A phenylalanine sits on a loop of the target, just ahead of an aspartate and a glutamate, placing an oily ring beside negative charge. The target is an S24 family peptidase from Mannheimia haemolytica, possibly just one domain of it.

Target sequence: MQQELGFAQTAVKEEPRTLVAAQTADEMERVPFYNVQASAGFGAFNSEVYAPDDYIGLSKRWLDVRGFYLSYLAFITASGDSMYPTISDGDMLLVNRATTQPKDGKIYVFRQGEQLWVKRVQGIMGGIRLISDNKELYSPIDVIFDETLDFEVIGQVVYIGHEMI

Starting binder, a helical miniprotein of 82 residues: MPVERMSYAREFLELAEALRRARSDGEFDELLARFRRLARRFIERVKRYGWAGVDPEDVSAYLRANREVRRLAEERARRRRQ

All structures and binding outcomes here come from computation, not measurement. Each mutant is compared with the parent sequence, the best design so far. Mutations are always in the binder, and residues numbered 100 or above are the target's.

How does Arg40Tyr+Lys47Leu look for binding? Result: poor; predicted binding deteriorates. Two positive charges leave helix 2, but neither this mutant nor the starting binder can be placed reliably on the target, so contacts offer no explanation.

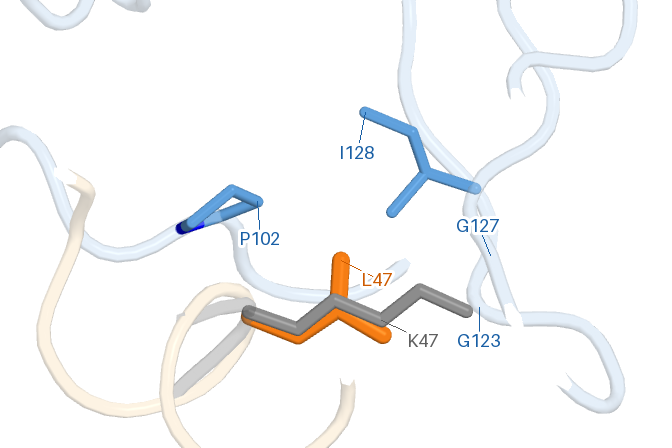
Lys47Leu near target Pro102 and Ile128, with the old binder overlaid on the new pose (old side chain gray, new orange, target blue). Here and below, any dashes link polar atoms that lie close in one sampled model; the text goes by what most predictions agree on, which may be fewer bonds.

I need a binder at least as good as the parent sequence. Does Phe42Leu clear that bar? Result: no, it is predicted to fall short. Helix 2 trades a ring for a smaller hydrophobic group, and the placement remains uncertain.

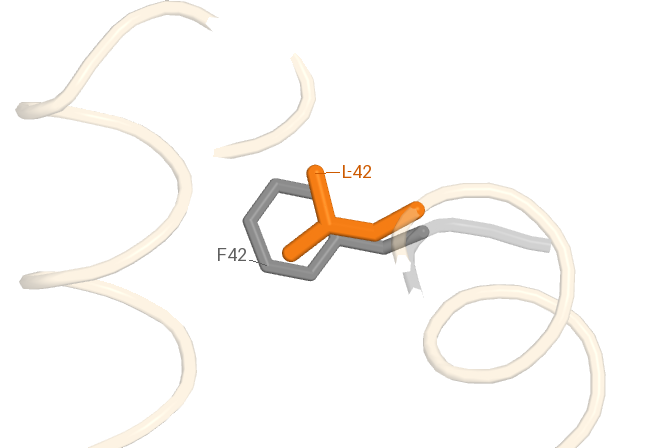
Phe42Leu, with the old binder overlaid on the new pose and no target residue close enough to draw.

Should I expect Tyr62Ala+Arg67Lys+Arg70Lys to boost binding? Result: no, expect a decline. Helix 3 loses a ring and keeps its charges, still without a dependable pose.

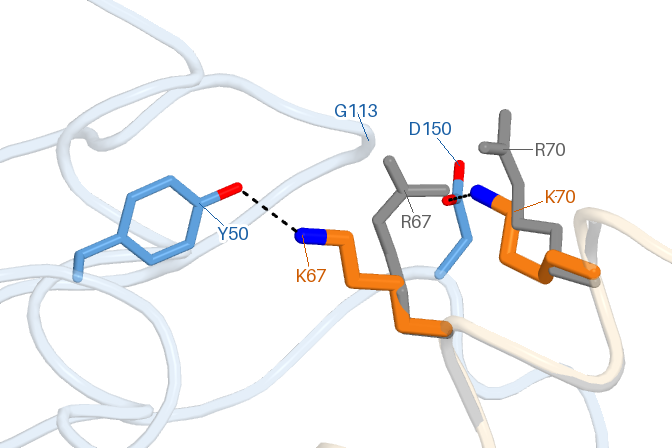
Arg67Lys+Arg70Lys near target Tyr50, Gly113 and Asp150, with the old binder overlaid on the new pose.

How does Val46His+Asn66Tyr+Arg67Leu+Arg70Ile look? Result: poor; computed binding weakens. Helix 2 gains a histidine and helix 3 becomes greasier, yet no trustworthy interface emerges.

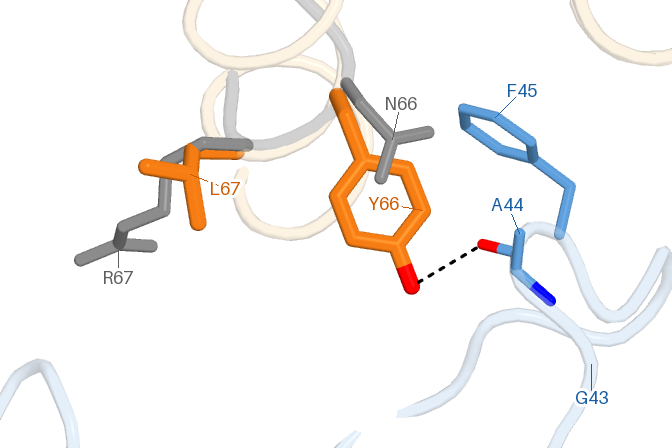
Asn66Tyr+Arg67Leu near target Gly43, Ala44 and Phe45, with the old binder overlaid on the new pose.

Does Arg40Pro+Arg48His+Tyr62Met+Arg70His at least match the parent sequence? Result: no, it falls short in the prediction. Proline may disturb helix 2, but with the pose unresolved this is only a guess.

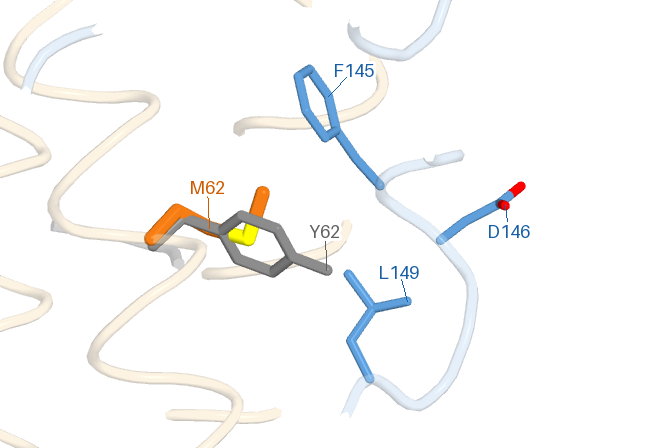
Tyr62Met beside target Phe145, Asp146 and Leu149.

Should I expect a boost from Pro56Tyr+Ser60Gly? Result: yes, a large one is predicted, and this becomes the parent sequence. The binder now has a well-defined pose. On helix 3, Tyr56 rests against Lys103 and hydrogen-bonds to the backbone of Asp104, while Gly60 grazes Thr100, Gln101 and Pro102. The ring may supply a foothold and glycine may let the helix approach this loop, though their effects cannot be separated.

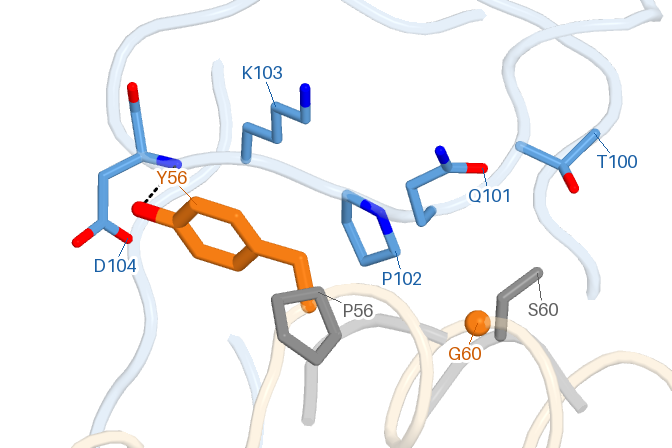
Pro56Tyr+Ser60Gly beside the target stretch from Thr100 to Asp104.

How does Ile43Pro+Tyr62Trp look for binding? Result: very poor; predicted binding deteriorates sharply and the pose becomes unreliable. Binder Ile43 and Tyr62 both touch Phe145 in the parent sequence, with Ile43 also meeting Asp146 and Tyr62 hydrogen-bonding to its backbone. Proline could kink helix 2, or tryptophan could crowd the target's ring.

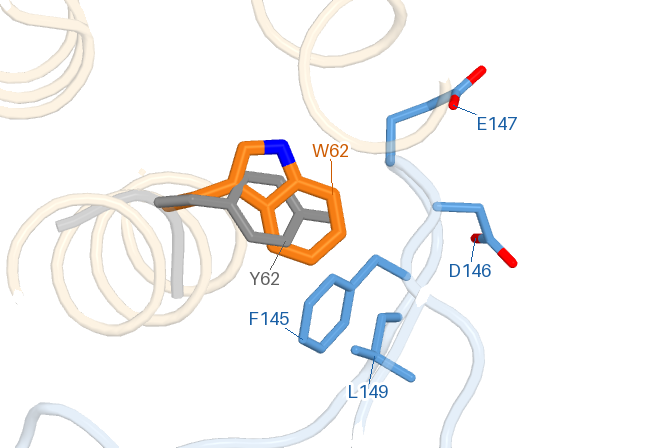
Tyr62Trp beside target Phe145, Asp146, Glu147 and Leu149.

Does Asp58Ser clear the bar set by the parent sequence? Result: yes, it is predicted to surpass it, and is carried forward. Neither side chain at this helix 3 position holds a contact with the target. Shedding negative charge might suit an acidic site, but the contacts do not explain the gain.

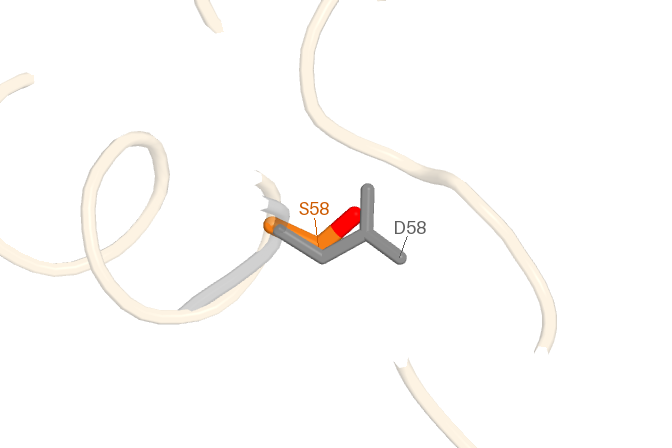
Asp58Ser, with no target residue close enough to draw.

Should I expect Arg36Tyr+Val46Ile+Arg67Pro+Arg70Lys to help? Result: no, expect a steep decline, with the placement now in doubt. In the parent sequence, binder Arg36 only brushes Glu147, Val46 nestles against Gly126 and Phe145, and Arg67 and Arg70 form salt bridges with Glu152 and Asp150. Proline removes the Arg67 charge and probably distorts helix 3, while isoleucine may be too large beside Gly126.

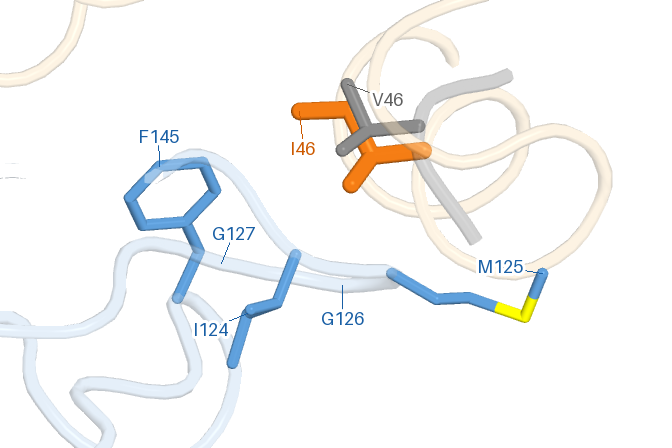
Val46Ile beside target Met125, Gly126 and Phe145.

How does Val46His+Tyr49Met look? Result: very poor; modelled binding drops far, and no reliable pose survives. Binder Tyr49 only skims Met125, whereas Val46 shares a backbone-to-backbone hydrogen bond with Gly126. That bond requires a close approach, which a histidine ring may obstruct.

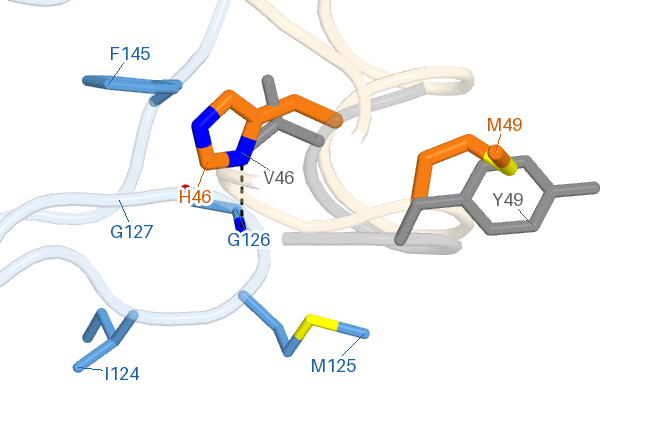
Val46His+Tyr49Met beside target Met125, Gly126 and Phe145.

Is Tyr56Phe+Leu63Ala at least as good as the parent sequence? Result: no, it is predicted to fall far short. Binder Leu63 covers Pro102, Phe145 and Phe151, but Ala63 meets only Asp150. The binder shifts, and Phe56, no longer at Lys103, occupies that hydrophobic patch. New contacts form, but binder Arg40 loses its salt bridge to Glu147 and binder Phe42 leaves Phe145. Emptying position 63 may invite this rearrangement.

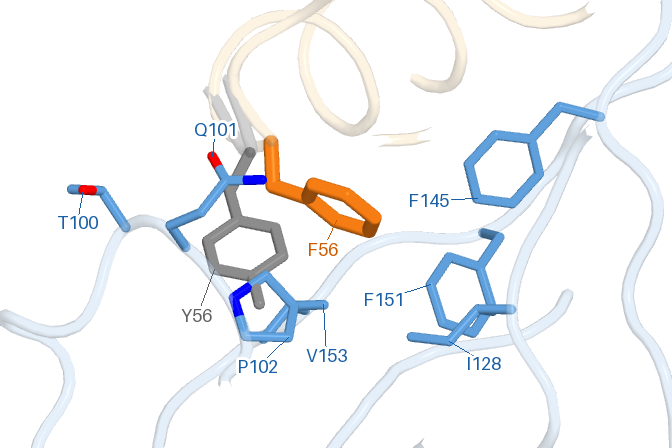
Tyr56Phe near target Pro102, Ile128, Phe145 and Phe151, with the old binder overlaid on the new pose.

Should I expect Ile43Phe+Val46Ala+Tyr62Asp+Arg67Met to boost binding? Result: no, expect a large decline and an uncertain pose. The mutations at 43, 46 and 62 all alter neighbours of Phe145, with aspartate bringing charge to an oily surface. Methionine also forfeits the salt bridge to Glu152. Any of these could be responsible.

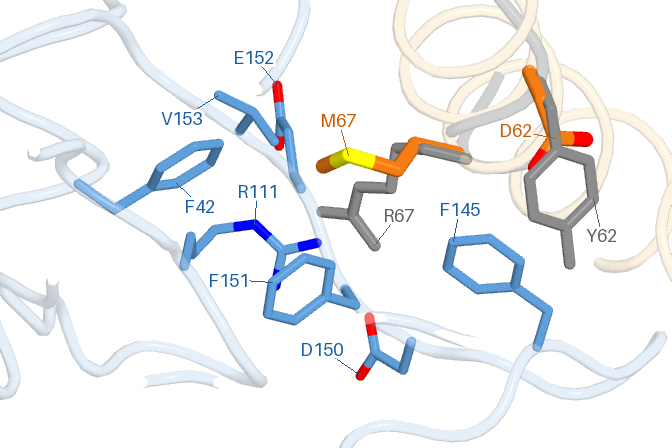
Tyr62Asp+Arg67Met near target Arg111, Phe145 and Glu152, with the mutant overlaid on the earlier pose.

How does Val46Ser+Trp51Pro+Tyr62Phe look? Result: promising; predicted binding improves, giving a new parent sequence. Ser46 keeps the backbone bond to Gly126 and adds a further hydrogen bond to that glycine's backbone. In the binder's loop, Pro51 lies against Gly123 and Ile124, giving up tryptophan's wider reach to Pro102, Val121, Gly127 and Ile128. Phe62 stays on Phe145 without tyrosine's bond to Asp146, and binder Asn66 switches its hydrogen bond from Leu149 to Glu147. The serine is a plausible contributor, but is not tested alone.

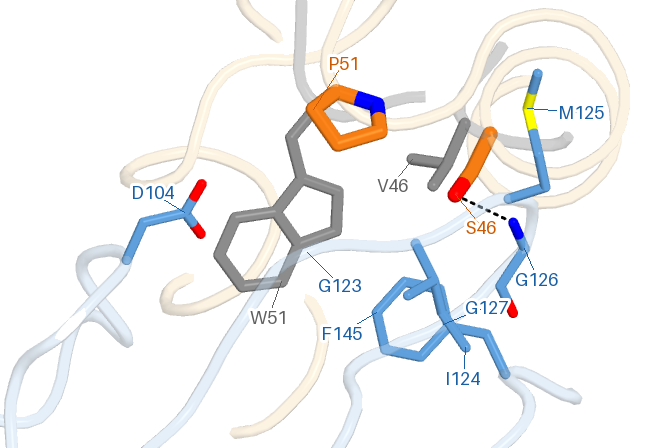
Val46Ser+Trp51Pro beside target Gly123, Ile124, Gly126 and Phe145.

Does Leu13Glu+Ser46Val+Pro51Val+Tyr56Pro clear the bar? Result: no, it falls well short in the prediction. Position 13, on helix 1, makes no lasting target contact either way. Val46 lacks serine's extra hydrogen bond, Val51 misses Ile124, and Pro56 hardly reaches Gln101, where tyrosine meets both Gln101 and Lys103. Binder Lys47 also leaves Gly126. These losses may add up.

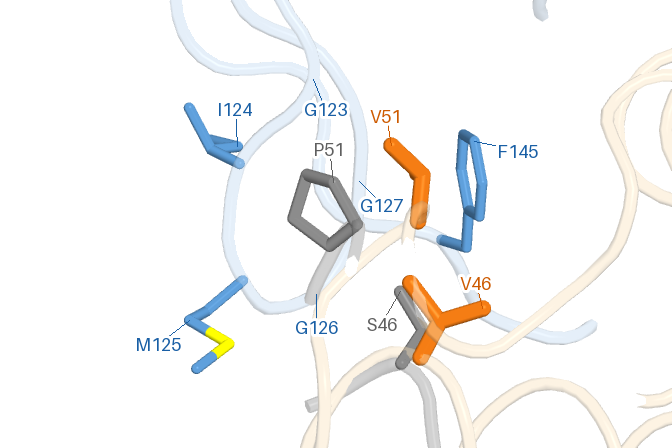
Ser46Val+Pro51Val beside target Gly123, Ile124, Gly126 and Phe145.

Should I expect a boost from Arg41Ala+Leu63Phe+Arg64Lys+Ala65Ser? Result: yes, a boost is predicted, and all these mutations carry forward. Phe63 keeps leucine's contacts with Phe145 and Phe151 and extends to Ile128, Leu149 and Val153. Positions 41 and 65 stay clear of the target, and 64 loses only a glancing touch on Thr100. Fuller coverage of the hydrophobic patch is the likeliest reason, though it is not isolated.

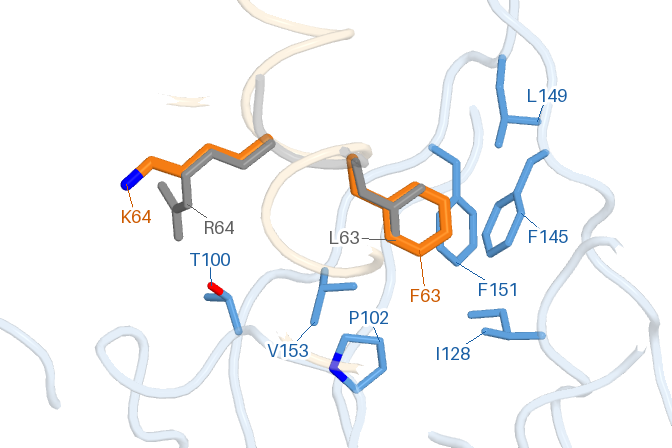
Leu63Phe+Arg64Lys near target Thr100, Ile128, Phe145, Leu149, Phe151 and Val153.

How does Ser46Val+Tyr56Phe+Arg70Met look? Result: very poor; computed binding falls steeply and the pose is no longer dependable. The binder loses the hydroxyls of Ser46 and Tyr56, along with Arg70, which lies against Thr148 and hydrogen-bonds to the backbone of Leu149. These polar groups may together help hold it in register.

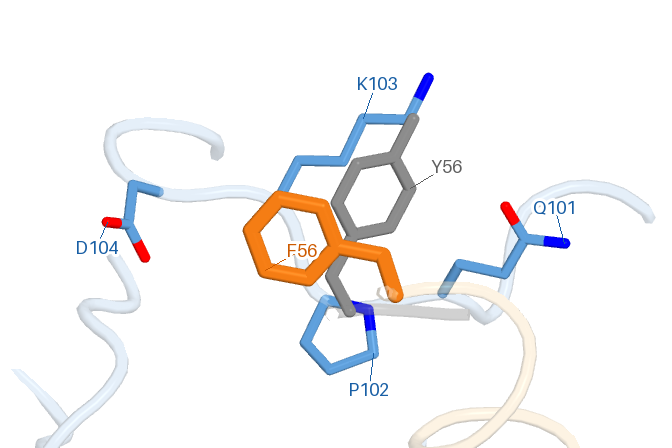
Tyr56Phe beside target Gln101, Pro102, Lys103 and Asp104.

Is Tyr56Pro+Glu57Ala+Phe63Leu a match for the parent sequence? Result: no, it is predicted to fall short. Pro56 keeps Lys103 but loses Gln101, which Ala57 only grazes where glutamate rests against it. Leu63 retreats to Phe145 and Phe151. Thinner contact along helix 3 probably accounts for the decline.

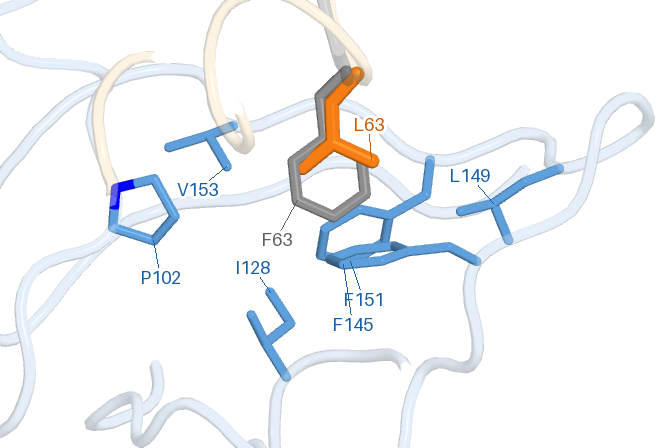
Phe63Leu beside target Ile128, Phe145, Leu149, Phe151 and Val153.

Should I expect Pro51Ile to boost binding? Result: no, expect a large decline. Like valine before it, isoleucine touches Gly123 but misses Ile124. Binder Tyr56 gains contacts with Pro102 and Asp104, while binder Glu57 leaves Gln101. Since tryptophan is tolerated here in earlier designs, size alone seems an unlikely cause; a side chain that branches next to the backbone may suit this loop badly.

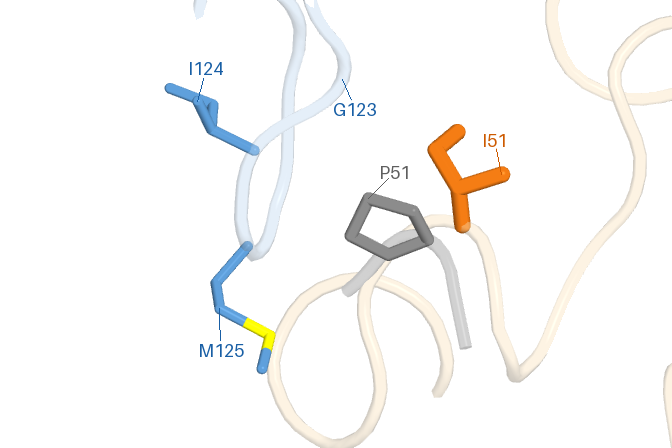
Pro51Ile beside target Gly123, Ile124 and Met125.

The best design overall combines Arg41Ala+Val46Ser+Trp51Pro+Pro56Tyr+Asp58Ser+Ser60Gly+Tyr62Phe+Leu63Phe+Arg64Lys+Ala65Ser. It is predicted to bind far better than the starting binder, with a confidently modelled interface.

Final sequence: MPVERMSYAREFLELAEALRRARSDGEFDELLARFRRLARAFIERSKRYGPAGVDYESVGAFFKSNREVRRLAEERARRRRQ

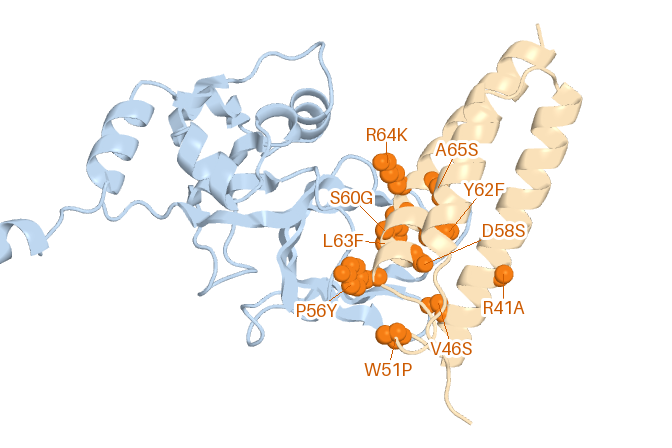
The final complex, with the target pale blue, the binder pale orange and side chains that differ from the start as orange spheres.

The predictions favor a hydrophobic collar around target Phe145, built from binder Phe42, Ile43, Val59, Phe62 and Phe63, with the last spreading across Ile128, Leu149, Phe151 and Val153. They favor a small hydrogen-bonding serine at binder position 46 against Gly126, proline at 51 against Gly123 and Ile124, and tyrosine at 56 with glycine at 60 along the Gln101 to Lys103 loop. At the acidic rim, binder Arg40 and Arg67 pair with Glu147 and Glu152, while Asn66 and Arg70 hydrogen-bond to the target's backbone.

The clearest things to avoid are isoleucine at binder position 51 and a return to aspartate at 58. Evidence from combined mutations also weighs against bulky residues at 46, tryptophan or aspartate at 62, a small side chain at 63, replacing Tyr56, and prolines within the contacting helices.